A glutamate on a helix of the target, a monooxygenase, stands out at this site: the starting nanobody surrounds it with hydrogen bonds from CDR2. All structures and binding effects described here come from a structure prediction model, not from laboratory measurement.

Target sequence: MHIQVINFGINVSQKDFVAEAEGVAPVFATMPGLIGKYWLGDEENGIYGGVYIWENKEACEAYKSGEVFSAVMTGMGFVDPTSKDFGVIESLTAMTT

Starting nanobody: EVQLLESGGGEVQPGGSLRLSCAASGFTVGTSYMSWYRQAPGKQREWVSTIFSKGTKNYAESVKGRFTISRDNAKNTLYLQMSSLRAEDTAVYYCAKLDFYIEDGEGTLKKYWGQGTLVTVKP

Numbering is sequential along each chain rather than by an antibody scheme, making that glutamate E20. Each variant is built on the best design so far, called the template.

## Variant 1: Y101F and L109D

In CDR3, Y101 grazes target V27, and L109 packs against target E67 and V68. Against the template, the pair is predicted to leave a much poorer binder. No reliable pose emerges, possibly because aspartate puts a negative charge beside E67, although neither replacement is isolated.

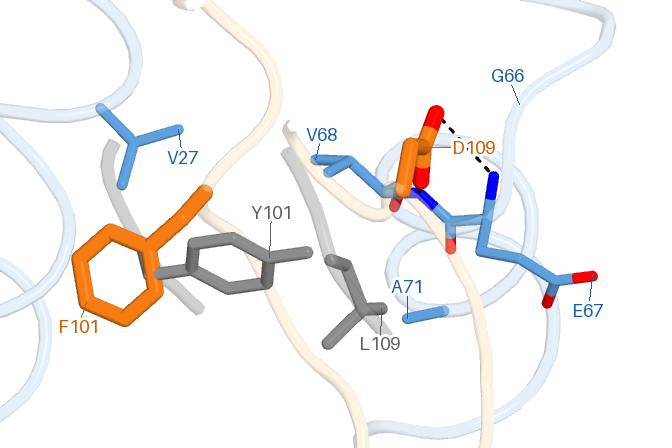
L109D and Y101F near target V27, E67 and V68, with old side chains gray, new ones orange and target residues blue. The close-ups each come from a single predicted structure, whose polar contacts are dashed; the text counts only contacts that most of the models share.

## Variant 2: T56N and T108I

T56 in CDR2 rests on target V12 and E20 and hydrogen-bonds to E20, while T108 in CDR3 brushes target V27 and V68. The model reports severely impaired binding. It cannot place the binder confidently; asparagine may fit poorly against E20, or isoleucine may crowd CDR3.

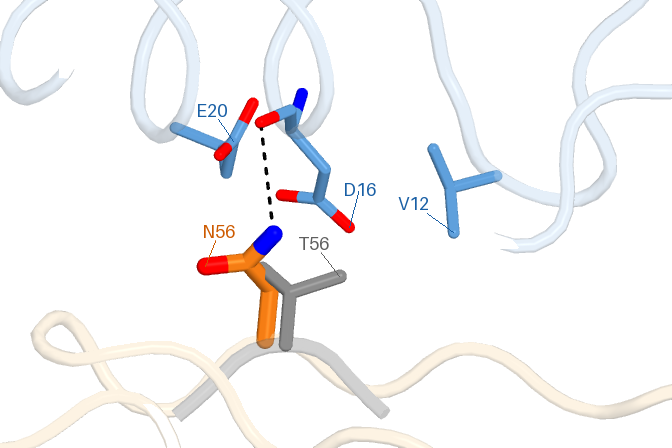
T56N beside target V12, D16 and E20.

## Variant 3: T108S and K111Y

T108 lightly touches target V27 and V68, and K111 in CDR3 forms a salt bridge with target E67. The model estimates that the pair boosts binding, and it becomes the template. S108 keeps the light contacts, while Y111 packs against E67. Ring packing may be worth more than the salt bridge, or the smaller serine may fit better.

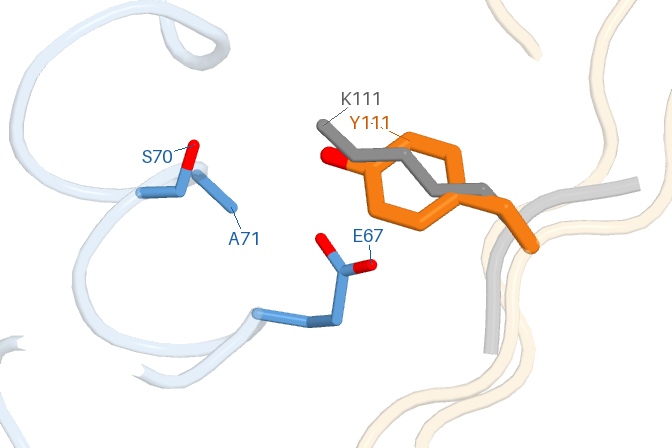
K111Y beside target E67, S70 and A71.

## Variant 4: F52Y and L109I

F52 in CDR2 lies against target E20 and M76, and L109 against target E67 and V68. Relative to the template, this variant is expected to bind far worse. I109 keeps both partners, but Y52 trades packing on M76 for a hydrogen bond to its backbone. Framework W47 loses target G75 and M76, suggesting a disturbed hydrophobic patch, though either replacement could be responsible.

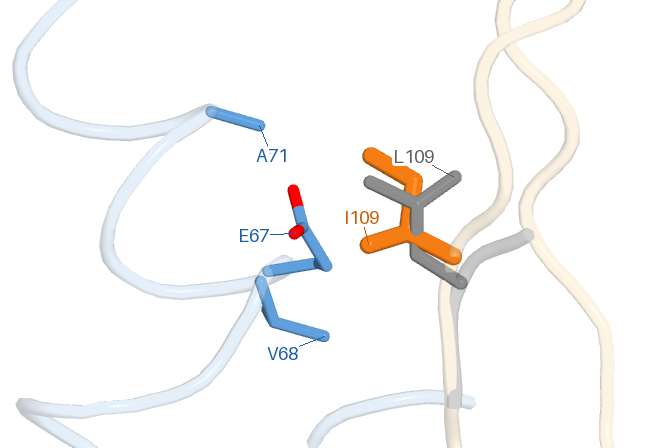
L109I beside target E67, V68 and A71.

## Variant 5: S53G and L109K

The backbone of S53 in CDR2 hydrogen-bonds to target E20, and L109 covers target E67 and V68. In the model, these replacements greatly impair binding. No dependable pose results. Lysine may lose leucine's packing despite complementing the charge of E67, or glycine may loosen CDR2.

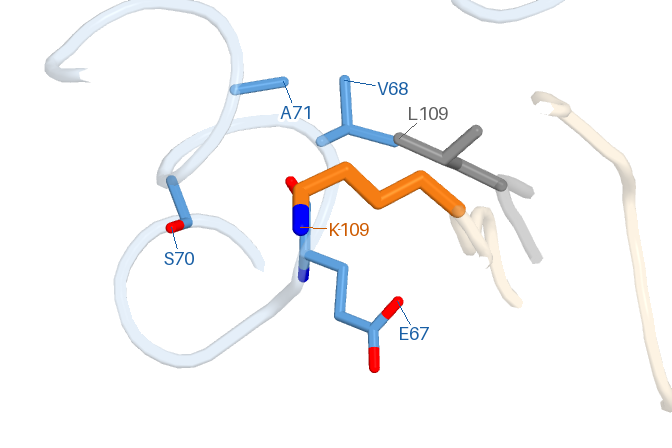
L109K near target E67, V68, S70 and A71.

## Variant 6: Y33A and T56N

Y33 in CDR1 contacts target V24 and bonds to the target E20 backbone, while T56 engages target V12 and E20. Predicted affinity weakens sharply, and the binder's placement is uncertain. Both variants containing T56N fare badly, which casts suspicion on asparagine, but removing the aromatic ring could also be costly.

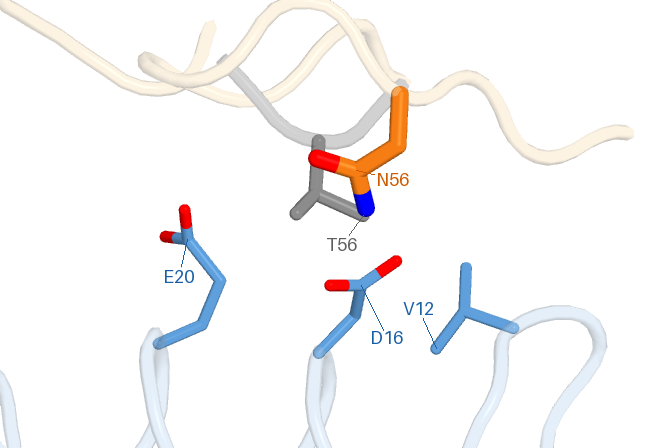
T56N near target V12, D16 and E20.

## Variant 7: E106R and S108T

E106 in CDR3 rests on target P32, and S108 skims target V27 and V68. The pair is predicted to make a far poorer binder than the template. Both new residues keep those contacts, but binder I102 loses target V27. The restored methyl group at 108 may shift the loop, though its effect is not separated from the arginine's.

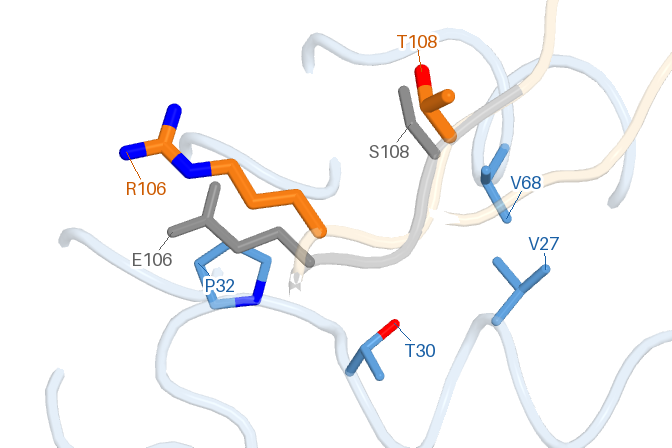
E106R and S108T near target V27, T30, P32 and V68.

## Variant 8: K54H and N58S

In CDR2, K54 hydrogen-bonds to target A19 and E20 and forms a salt bridge with target E22; N58 bonds to the backbone of target M76 and G77. Modelled binding is heavily impaired. H54 holds only E20, S58 scarcely reaches G77, and binder G55 and T56 lose their backbone bonds to E20. The shorter side chains probably cannot span this polar network.

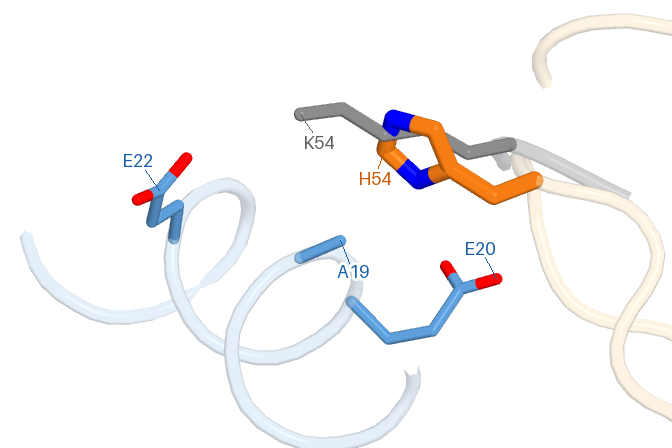
K54H beside target A19, E20 and E22.

## Variant 9: K57I and E106Y

K57 in CDR2 has marginal contact with target V12, and E106 lies on target P32. By the model's estimate, the pair boosts binding, so both replacements enter the template. Their partners stay the same, while binder I102 loses target T30. Aromatic rings often stack well on proline, but the contacts do not establish which replacement helps.

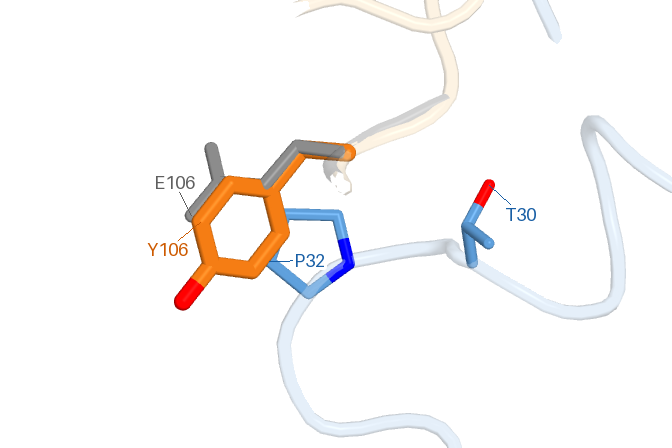
E106Y beside target T30 and P32.

## Variant 10: K54R and Y106Q

K54 engages target A19, E20 and E22, and Y106 covers target P32. This variant is predicted to bind much worse than the template. R54 retains lysine's interactions, including the salt bridge, and Q106 still meets P32, so the contacts leave the loss unexplained.

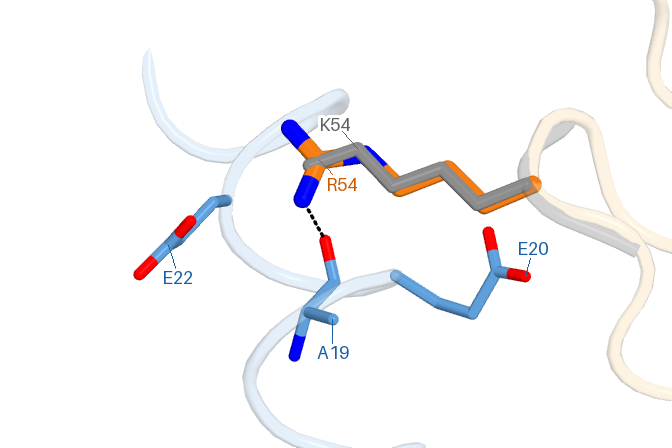
K54R near target A19, E20 and E22.

## Variant 11: S108I

S108 sits just within reach of target V27, M31 and V68. Replacing it with isoleucine is expected to impair binding severely. I108 brushes only V27, and binder T50 loses its hydrogen bond to the target G75 backbone. A bulky, branched side chain probably cannot settle here without shifting the binder.

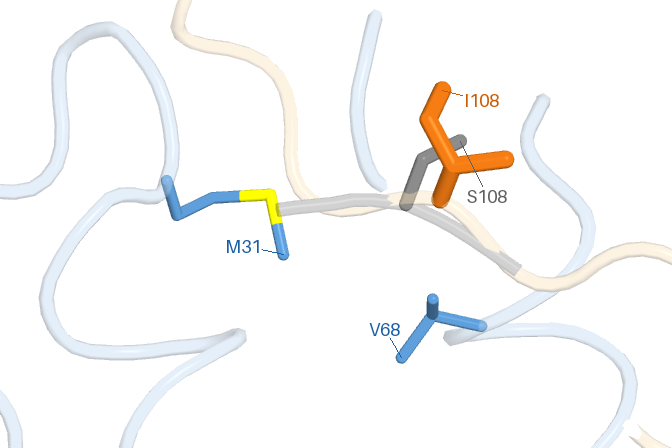
S108I beside target M31 and V68.

## Variant 12: S53P

S53 makes a backbone hydrogen bond to target E20. Proline improves predicted affinity and joins the template. P53 only grazes E20, binder Y33 exchanges target E20 and V24 for M76, and binder N58 loses its bond to target G77. Proline may stiffen CDR2 in a useful shape, outweighing the lost hydrogen bonds.

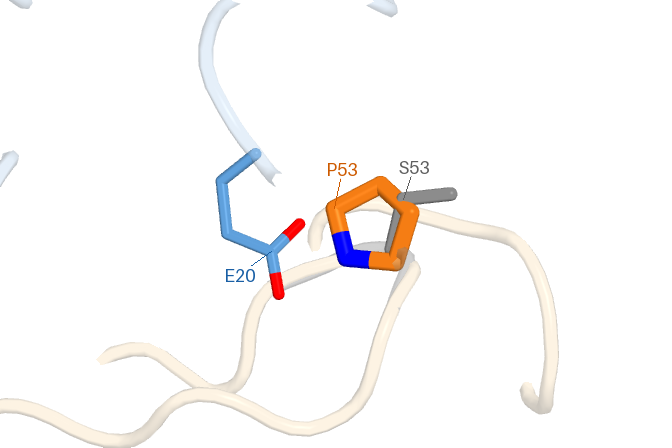
S53P beside target E20.

## Variant 13: K54S and L98I

K54 links target A19, E20 and E22, while L98 in CDR3 lightly touches target A71 and M76. Against the template, the replacements are predicted to yield a much poorer binder. The model finds no convincing pose. Serine lacks the reach and charge to pair with E22, a plausible cause, although L98I may contribute.

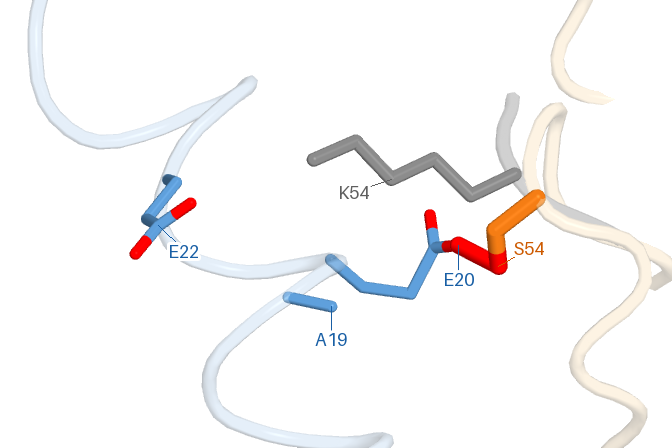
K54S near target A19, E20 and E22.

## Variant 14: L109I

L109, which packs against target E67 and V68, is now replaced alone. The model reports greatly impaired binding. I109 retains both partners, while binder Y33 loses target M76 and binder N58 regains its bond to target G77. Branching nearer the backbone probably fits poorly, which could also account for variant 4 without implicating F52Y.

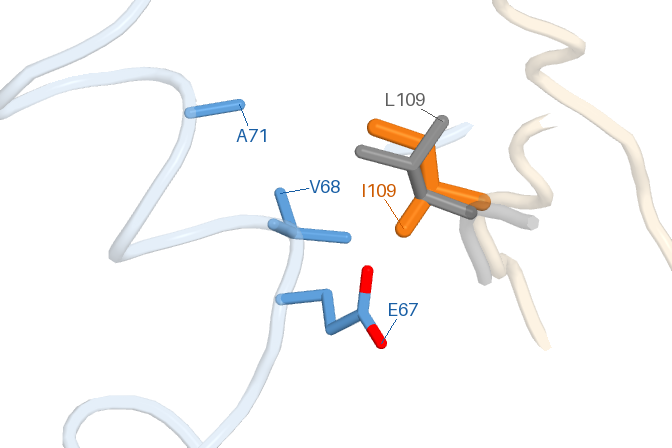
L109I near target E67, V68 and A71.

## Variant 15: G105T and S108D

In CDR3, G105 skims target T30, and S108 skims target V27, M31 and V68. The model estimates that the pair sharply diminishes binding. D108 approaches target E67, binder G107 loses its backbone-to-backbone bond with T30, and binder Y33 and F100 leave target M76. Charge repulsion or the loss of glycine's flexibility may distort the loop.

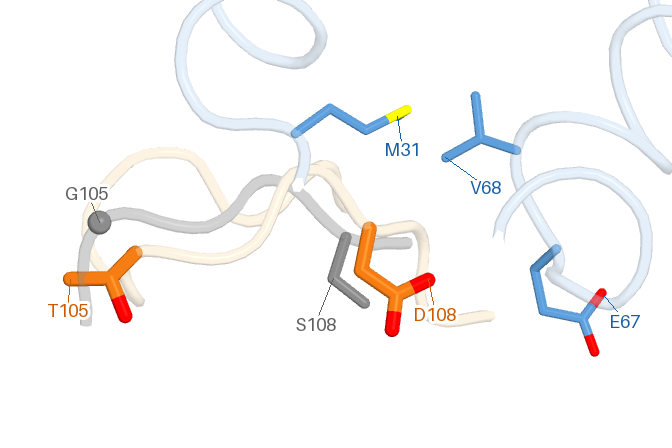
S108D and G105T with target M31, E67 and V68.

## Variant 16: Y106R

Y106 lies against target P32. The arginine variant is predicted to bind about as well as the template, which is retained. R106 also packs against P32, and binder I102 regains target T30. Arginine's long chain and flat tip may substitute for the ring. This points toward S108T as the liability in variant 7, although the templates differ.

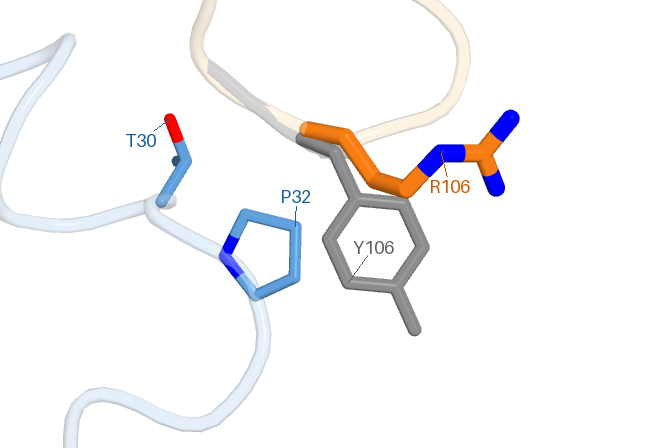
Y106R beside target T30 and P32.

## Variant 17: Y33F

Y33 rests on target M76. Phenylalanine makes essentially no difference to computed binding and is not carried forward. F33 contacts target V24 and M76, while binder F100 loses M76 and binder N58 regains its bond to target G77. The hydroxyl appears dispensable in this template, where it makes no hydrogen bond to the target.

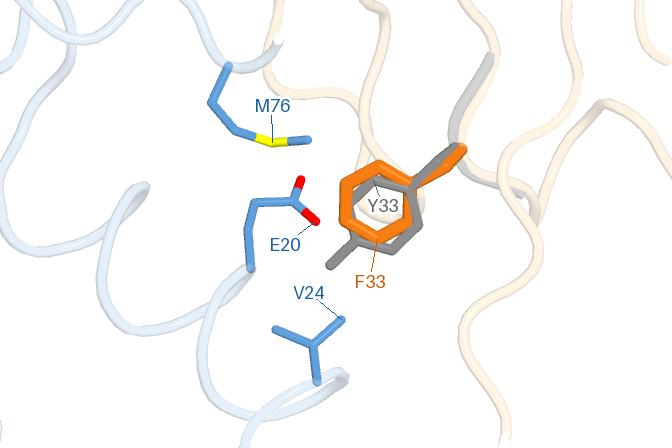
Y33F near target E20, V24 and M76.

## Resulting design

The best design carries S53P, K57I, E106Y, T108S and K111Y. It is predicted to bind far better than the starting nanobody, with a confidently modelled interface.

Final sequence: EVQLLESGGGEVQPGGSLRLSCAASGFTVGTSYMSWYRQAPGKQREWVSTIFPKGTINYAESVKGRFTISRDNAKNTLYLQMSSLRAEDTAVYYCAKLDFYIEDGYGSLKYYWGQGTLVTVKP

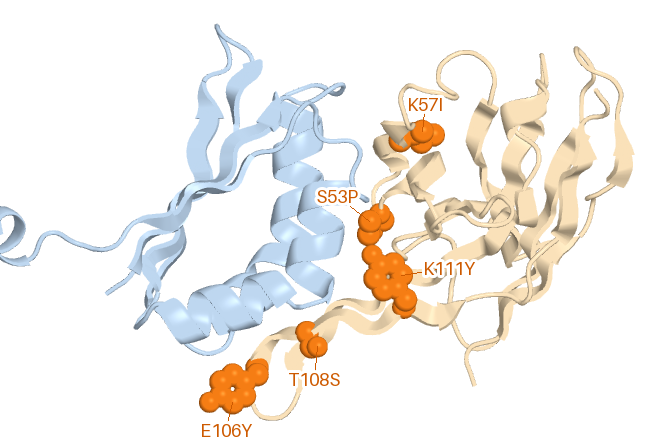
The final complex, with the target pale blue, the binder pale orange and side chains that differ from the start as orange spheres.

## What the target favors

The predictions favor a CDR2 that surrounds target E20 through K54, G55 and T56, with the lysine also reaching target E22 and a proline at binder position 53. Target M76 is covered by the binder's aromatic Y33, W47, F52 and F100, with phenylalanine equally acceptable at 33. Binder T50 and N58 supply hydrogen bonds to the backbone of that target loop.

In CDR3, the predictions favor tyrosine or arginine at 106 against target P32, G107 bonded to target T30, and leucine at 109 against target E67 and V68. Serine at 108 and tyrosine at 111 are favored as a pair.

The clearest replacements to avoid are isoleucine at 108 or 109. Charge at 109, threonine or aspartate at 108, asparagine at 56 and replacements of K54 are also disfavored, though that evidence comes only from paired changes.